The target was human Elongator complex protein 6 (ELP6).

Target sequence: MFVELNNLLNTTPDRAEQGKLTLLCDAKTDGSFLVHHFLSFYLKANCKVCFVALIQSFSHYSIVGQKLGVSLTMARERGQLVFLEGLKSAVDVVFQAQKEPHPLQFLREANAGNLKPLFEFVREALKPVDSGEARWTYPVLLVDDLSVLLSLGMGAVAVLDFIHYCRATVCWELKGNMVVLVHDSGDAEDEENDILLNGLSHQSHLILRAEGLATGFCRDVHGQLRILWRRPSQPAVHRDQSFTYQYKIQDKSVSFFAKGMSPAVL

Starting nanobody sequence: QVQLVESGGGLVQAGGSLRLSCAASGRTFSRYAMAWFRRAPGKEREFVAAISRSGKYTFYTDSVEGRFTISRDHAKNTVSLQMNSLRPEDTAVYYCAADTSGFFLTSPDEYDYWGQGTRVTVSA

This is the structural model for those sequences.
Amino acid sequence: MFVELNNLLNTTPDRAEQGKLTLLCDAKTDGSFLVHHFLSFYLKANCKVCFVALIQSFSHYSIVGQKLGVSLTMARERGQLVFLEGLKSAVDVVFQAQKEPHPLQFLREANAGNLKPLFEFVREALKPVDSGEARWTYPVLLVDDLSVLLSLGMGAVAVLDFIHYCRATVCWELKGNMVVLVHDSGDAEDEENDILLNGLSHQSHLILRAEGLATGFCRDVHGQLRILWRRPSQPAVHRDQSFTYQYKIQDKSVSFFAKGMSPAVL
Amino acid sequence: QVQLVESGGGLVQAGGSLRLSCAASGRTFSRYAMAWFRRAPGKEREFVAAISRSGKYTFYTDSVEGRFTISRDHAKNTVSLQMNSLRPEDTAVYYCAADTSGFFLTSPDEYDYWGQGTRVTVSA
Repeated sequence: MFVELNNLLNTTPDRAEQGKLTLLCDAKTDGSFLVHHFLSFYLKANCKVCFVALIQSFSHYSIVGQKLGVSLTMARERGQLVFLEGLKSAVDVVFQAQKEPHPLQFLREANAGNLKPLFEFVREALKPVDSGEARWTYPVLLVDDLSVLLSLGMGAVAVLDFIHYCRATVCWELKGNMVVLVHDSGDAEDEENDILLNGLSHQSHLILRAEGLATGFCRDVHGQLRILWRRPSQPAVHRDQSFTYQYKIQDKSVSFFAKGMSPAVL
Repeated sequence: QVQLVESGGGLVQAGGSLRLSCAASGRTFSRYAMAWFRRAPGKEREFVAAISRSGKYTFYTDSVEGRFTISRDHAKNTVSLQMNSLRPEDTAVYYCAADTSGFFLTSPDEYDYWGQGTRVTVSA
């Protein structure tokens, strides 16, 4: 996890709020460092984690996890991490002769648009265990990324319904947290991306938006992060709070600088 | 870079209707989420309504929902606010705003571009 990001969010693994949906998004830049942050954060918080990885491999997340001080292999072995690897499973799901139920069965043409099996997988992965002690602090769902579902021909409404059912189960019933990534295409004619992005923002308690710089890359600044605190269950009369920082990504850390402050003045 | 010019303000009696328009200049209109804000005398700007880049998603503050309708026309580079069932508390200077982030945000600090405003007065 990135300590400087925790400072901006005023949180630590031992005092994070529960029952929240966090939306991660990026525009003209790669925001995946945010996914790695929250994955390591919740594993260090002793949470039960269900991670739906629709493109990248377990190996990819494991390599970055080691740099951030977590072993995804050990987390999976001890039952803390349930990892669904979309690309690895795609061949098995599509070519499976017996057509057994699968969380990713929407990859089969006859099941296109049906995300109920994926929701059932998430619910089963995060349900409370009947052991005598609570082993995990709370459940967490991470999805990297929902834009892949649109690319596979899902409608934005179907994806929003899936997230609504996950919120009702994970956030409301189980008092856990959700973190989802959506790429912003920036294209007004991409109506499904626009509907998904705005529909999720309306349901979110926190939005982290990584943006490319208007002037392009420089060696000391890699992008801009907008942090938006929301209250989706309250009347719109309550003011949202928004903060903007420039950032620089390093091998094991991310540095943040307040937008609008000149280092040369200080 | 975009310039925004509001029009259509004026004096109207309570219960009446008014249509505001915001003309945008520049080739990038389709990249912006658009919003209306208003500023009553002695108060800060407050959010009224927003519309997504595609025009398919809209959001309203509670006090205007059901009475006001935001729309956009990509061919004319305009955003409109149809205001029905007007009340004296709707009296304000109305501002058009544009934002590149694409989110429905209620904070003025999130909007990069602003018009000069158009005055709406609703008499009792």

Every structure and binding effect described here was computed, not measured.

## Mutant 1: positions 33 and 104

Together, the binder swaps p.Ala33Val in CDR1 and p.Phe104Tyr in CDR3 were predicted to be deleterious. One enlarged a small aliphatic side chain and the other added a hydroxyl to a ring. Neither this mutant nor the starting design could be placed reliably on ELP6, so contacts offered no explanation. The starting design was kept.

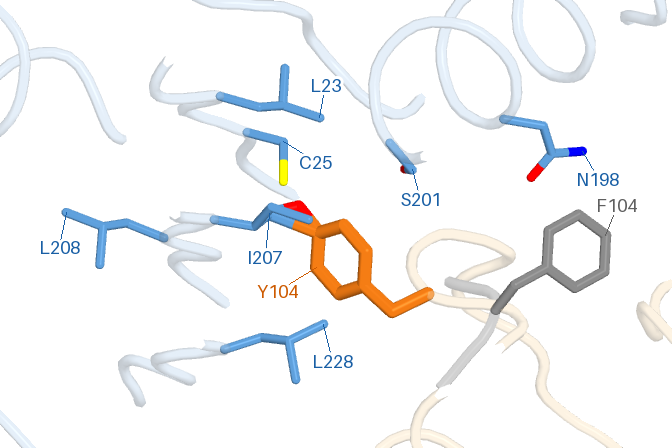
The p.Phe104Tyr swap with target Asn198, Ser201, Ile207 and Leu228, showing the old side chain in gray, the new in orange and target residues in blue. Dashes in these pictures mark polar contacts in a single prediction; the text goes by what most predictions agree on, which may be fewer bonds.

## Mutant 2: position 56

Predicted affinity increased with p.Lys56Gly in CDR2. The previously uncertain complex now had a defined arrangement, in which binder Gly56 grazed the target's helical residues Glu191, Asp194 and Ile195. So faint a contact suggested that the benefit came from removing a long side chain or freeing the loop's backbone, despite the loss of a positive charge near acidic residues. This became the best design so far.

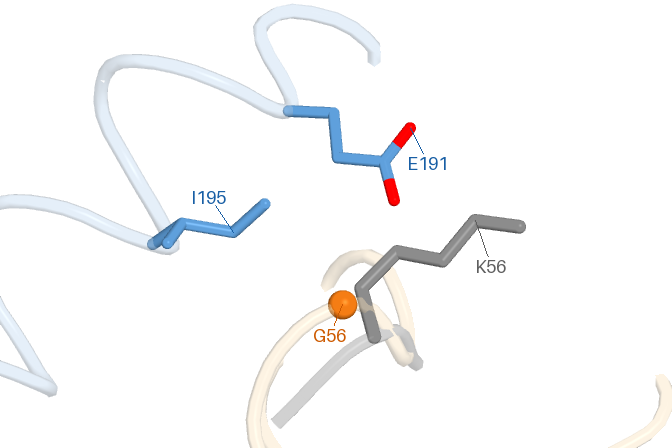
The p.Lys56Gly swap with target Glu191 and Ile195.

## Mutant 3: positions 30, 53, 55, 59 and 106

The combination of p.Ser30Tyr, p.Arg53Leu, p.Gly55Ile, p.Phe59His and p.Thr106Lys was expected to hurt greatly. Beforehand, binder Arg53 had formed salt bridges with target Asp184 and Asp194, Thr106 had hydrogen-bonded to target Asp240, and Phe59 had rested against target His202. Binder Ser30 and Gly55 had brushed target Ala188 and Asp194, respectively. No dependable binding mode remained, and the swaps were dropped. Leucine's inability to form salt bridges was a plausible cause, but no swap was isolated.

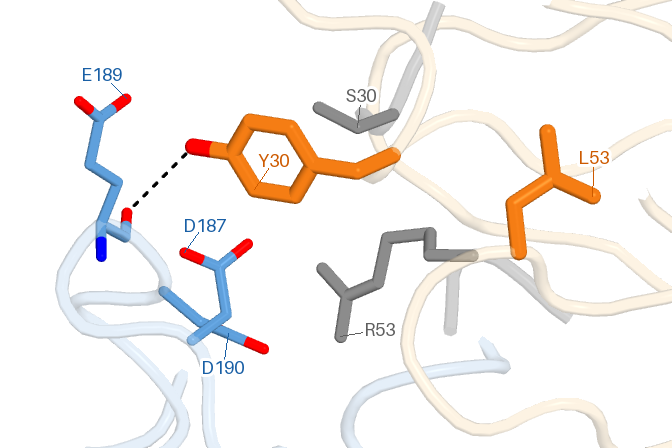
The p.Arg53Leu and p.Ser30Tyr swaps with target Asp187, Glu189 and Asp190, the old binder superimposed on the new pose.

## Mutant 4: positions 30, 52 and 104

With p.Ser30Ile, p.Ser52Lys and p.Phe104Tyr, predicted affinity decreased sharply. Binder Ser52 had hydrogen-bonded to target Asp194, Phe104 had lain against target Asn198, and Ser30 had just reached target Ala188. Lysine may have been too long to replace serine's close bond, despite its complementary charge. The mutant's placement was too uncertain to check this, and it was discarded.

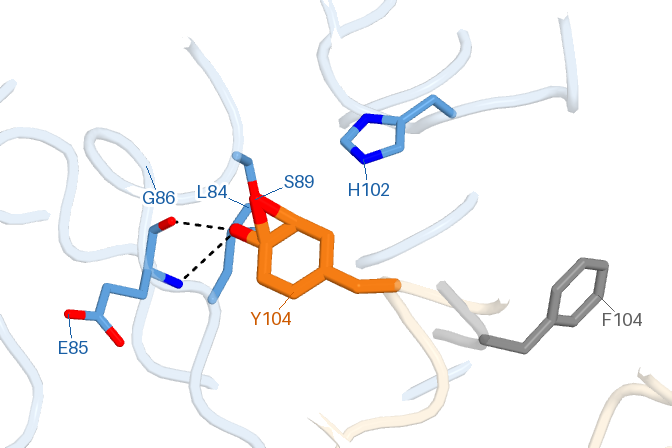
The p.Phe104Tyr swap with target Leu84, Glu85 and Ser89, the old binder overlaid on the new pose.

## Mutant 5: positions 33, 104 and 105

The swaps p.Ala33Val, p.Phe104Tyr and p.Leu105Phe were predicted to be strongly deleterious. Binder Ala33 had made no lasting contact, whereas Phe104 and Leu105 in CDR3 had sat against target Asn198 and Leu228. The mutant lacked a credible docked position and was set aside. A rigid ring at binder position 105 may have fitted less readily than an aliphatic chain, although its effect could not be separated from the others.

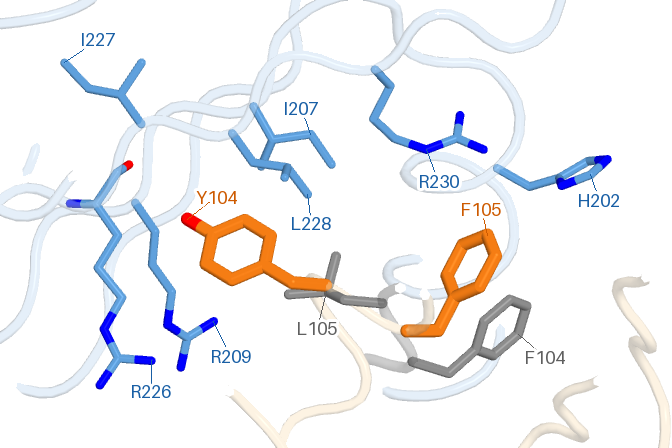
The p.Phe104Tyr and p.Leu105Phe swaps with target His202, Arg226, Leu228 and Arg230, the old binder superimposed on the new pose.

## Mutant 6: positions 33, 104 and 105 again

A related set, p.Ala33Ile, p.Phe104Tyr and p.Leu105Met, was expected to hurt severely. The CDR3 packing against target Asn198 and Leu228 again gave way to an unresolved complex. The contacts did not explain why such modest chemical changes cost so much. Mutant 2 remained the best design so far.

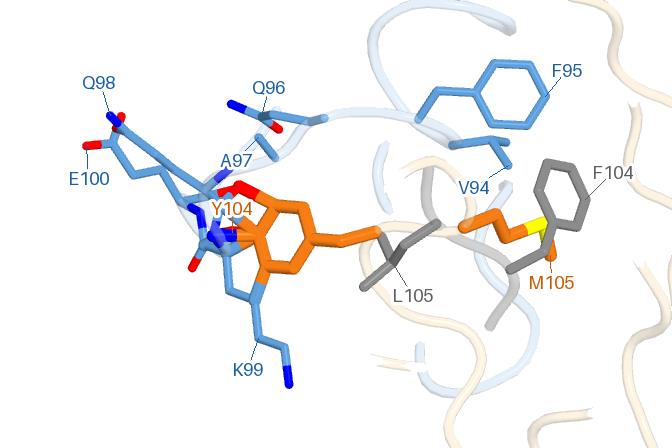
The p.Phe104Tyr and p.Leu105Met swaps with target Val94 through Glu100, the old binder overlaid on the new pose.

## Mutant 7: positions 33, 59, 100, 104 and 105

Predicted affinity increased greatly with p.Ala33Val, p.Phe59Tyr, p.Thr100Tyr, p.Phe104Tyr and p.Leu105Met. Where binder Phe104 had simply leaned on target Asn198, Tyr104 packed against target His202 and Arg230, hydrogen-bonded to His202, and made backbone hydrogen bonds with Asn198 and Arg230. Flexible Met105 kept leucine's contact with target Leu228 and also reached Arg226. Binder Tyr100 lightly touched target Arg209, where threonine had lacked a stable partner. Binder Tyr59 preserved the packing against target His202, and Val33, like alanine, made no persistent contact.

Tyrosine, able both to pack and to hydrogen-bond, seemed well suited to this polar surface. Yet binder Tyr104, Val33 and Met105 had all appeared in rejected mutants, so the gain could be credited only to the combination. All five swaps were carried forward.

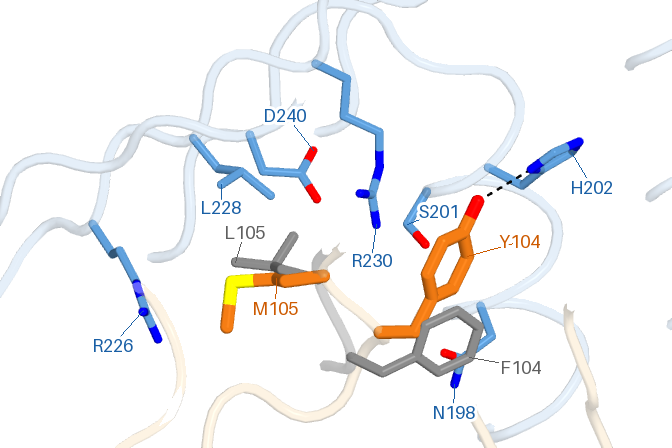
The p.Phe104Tyr and p.Leu105Met swaps with target Asn198, His202, Arg226, Leu228 and Arg230.

## Mutant 8: positions 61 and 103

Pairing p.Thr61Glu with p.Phe103Tyr was predicted to be highly deleterious. Thr61, in the binder's framework, had not engaged ELP6 consistently. Binder Phe103 had nestled between target helix residues Leu197 and Ser201 and strand residues Ile207, Arg209 and Leu228. No trustworthy arrangement survived, leaving open whether the new charge, the new hydroxyl or both were responsible. Neither swap was retained.

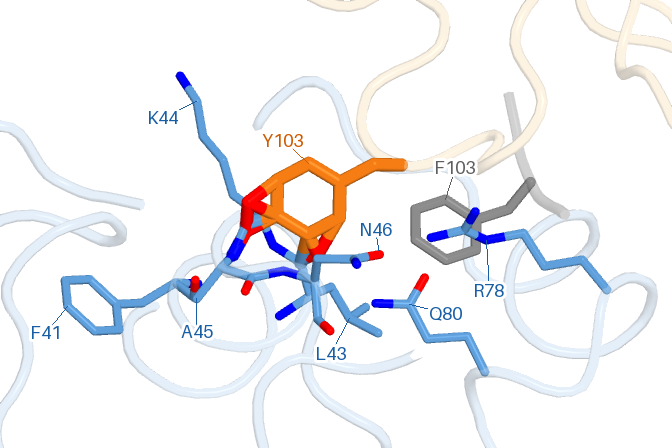
The p.Phe103Tyr swap with target Phe41, Leu43 and Arg78, the old binder superimposed on the new pose.

## Mutant 9: positions 27, 59 and 102

A large decrease in predicted affinity followed p.Arg27Phe, p.Tyr59Phe and p.Gly102Ala. Binder Arg27 had lacked a regular partner, Tyr59 had rested on target His202, and Gly102 had made a backbone hydrogen bond to target Asn198. Even an added methyl could have crowded that close approach, but the mutant could not be positioned with confidence and the cause stayed uncertain. Mutant 7 remained the best design so far.

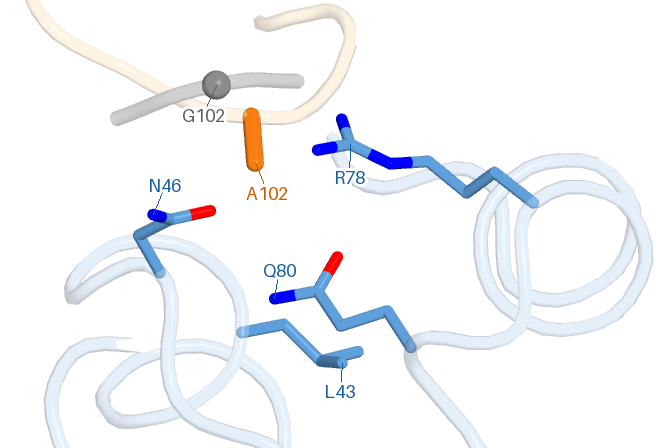
The p.Gly102Ala swap with target Leu43, Asn46, Arg78 and Gln80, the old binder overlaid on the new pose.

## Mutant 10: positions 59 and 103

The swaps p.Tyr59His and p.Phe103Tyr were expected to help. Binder Tyr103 retained phenylalanine's packing against target Leu197, Ser201, Ile207, Arg209 and Leu228, while the smaller His59 only skimmed target His202. Elsewhere, binder Glu110 gained a backbone hydrogen bond to target Arg226. The partly polar surroundings of binder position 103 could evidently accommodate a hydroxyl, suggesting that the result for mutant 8 depended on its accompanying residues. Both swaps were adopted, although their separate contributions were unknown.

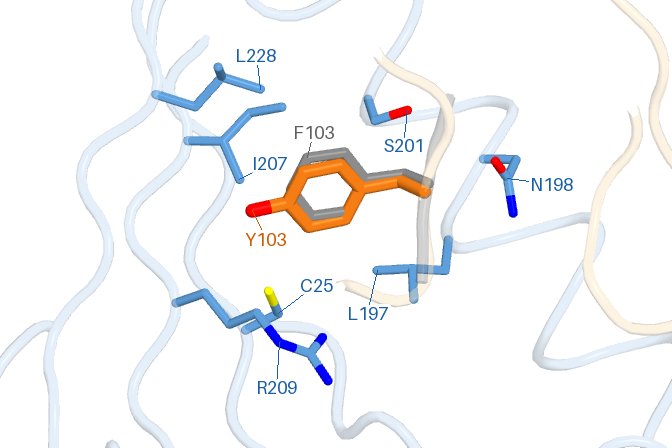
The p.Phe103Tyr swap with target Leu197, Ser201, Ile207, Arg209 and Leu228.

## Mutant 11: positions 59 and 109

Combining p.His59Phe and p.Asp109Glu was predicted to be severely deleterious. Binder His59 had only brushed target His202, and Asp109 in CDR3 had made no sustained contact, yet the complex lost its defined geometry. These marginal contacts did not account for so large an effect. The pair was rejected.

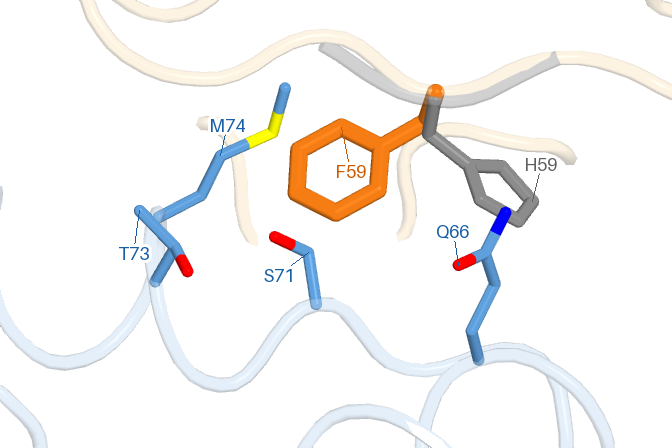
The p.His59Phe swap with target Gln66, Ser71, Thr73 and Met74, the old binder superimposed on the new pose.

## Mutant 12: position 109

On its own, p.Asp109Glu decreased predicted affinity. The longer acid just reached target Arg239, binder Tyr103 added packing against target Asn198, and binder Ser107 gained a hydrogen bond to the backbone of target Asp240. These additions left the decline unexplained, and the swap was not kept. Because mutant 11 had fared worse still, phenylalanine at binder position 59 appeared to carry its own cost, at least alongside Glu109.

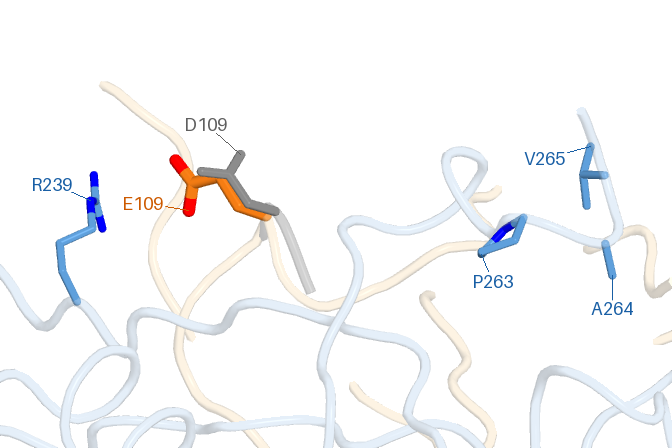
The p.Asp109Glu swap with target Arg239, Pro263, Ala264 and Val265.

## Mutant 13: positions 30, 101 and 103

Together, p.Ser30Tyr, p.Ser101Gln and p.Tyr103Glu were expected to hurt badly. Binder Ser30 had grazed target Ala188, Ser101 had made a backbone hydrogen bond to target Arg209, and Tyr103 had covered the patch around target Leu197, Ile207 and Leu228. The mutant found no reliable placement and was discarded. Replacing a ring with a charge among those hydrophobic residues was probably costly, even beside target Arg209, though the other swaps may have contributed.

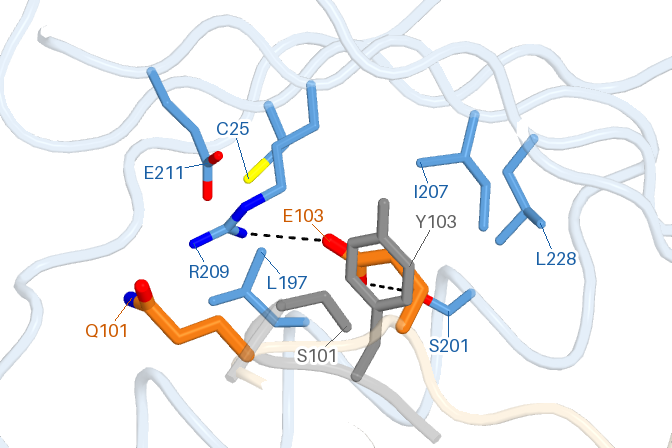
The p.Tyr103Glu and p.Ser101Gln swaps with target Leu197, Ile207, Arg209, Glu211 and Leu228.

## Mutant 14: positions 27, 59 and 103

Predicted affinity decreased steeply with p.Arg27Phe, p.His59Phe and p.Tyr103Phe. Binder Arg27 had made no stable contact, His59 had skimmed target His202, and Tyr103 had lain between the target's helix and strands. Afterwards the binding mode was indeterminate. Phenylalanine had previously packed at both binder positions 59 and 103, so contacts alone gave no explanation. None of the swaps was kept.

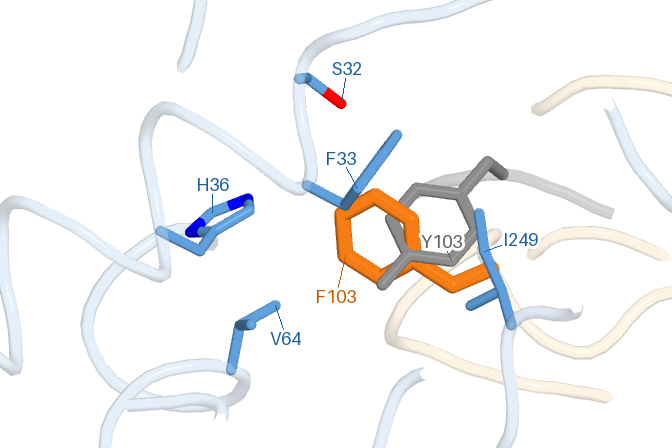
The p.Tyr103Phe swap with target Phe33, His36, Val64 and Ile249, the old binder overlaid on the new pose.

## The final design and what the predictions favored

Mutant 10 was the best design overall, with predicted affinity far above that of the starting design and an interface modelled with moderate confidence. Relative to the start, it carried p.Ala33Val, p.Lys56Gly, p.Phe59His, p.Thr100Tyr, p.Phe103Tyr, p.Phe104Tyr and p.Leu105Met.

Final sequence: QVQLVESGGGLVQAGGSLRLSCAASGRTFSRYVMAWFRRAPGKEREFVAAISRSGGYTHYTDSVEGRFTISRDHAKNTVSLQMNSLRPEDTAVYYCAADYSGYYMTSPDEYDYWGQGTRVTVSA

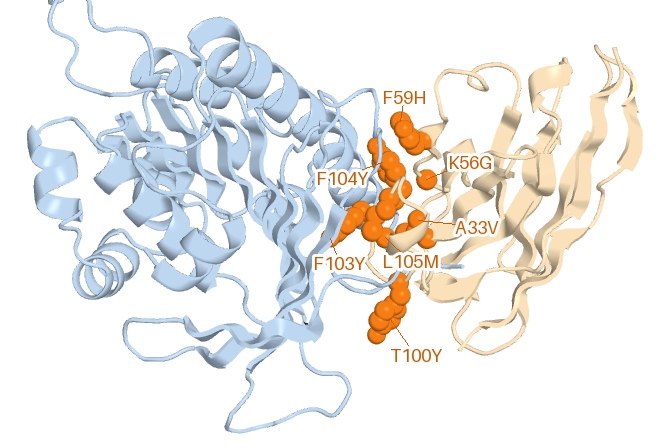
The final complex, with the target in pale blue, the binder in pale orange and side chains that differ from the start as orange spheres.

The predictions favored a CDR3 presenting an aromatic ring at position 103 to target Leu197, Ile207 and Leu228, tyrosine at 104 to target His202 and Arg230, and a flexible hydrophobic chain at 105 to target Arg226 and Leu228. Around this core, the binder's small Ser101 and Gly102 supplied backbone hydrogen bonds, Thr106 bonded to target Asp240, and the acidic Asp99 and Glu110 paired with target Arg226. Binder framework residue Glu44 added a salt bridge to target Arg239.

In CDR2, the favored pattern was short polar side chains at 52 and 54 for target Asp194, arginine at 53 for target Asp184 and Asp194, a ring at 57 against target Asn198 and Gly199, and glycine at 56, the only swap predicted to help by itself.

The predictions disfavored glutamate at binder position 109 and a return to phenylalanine at 59. Less certainly, because these came with other swaps, they argued against a charge at 103, a ring at 105, larger residues at 52, 101 or 102, and the loss of binder Arg53 or Thr106.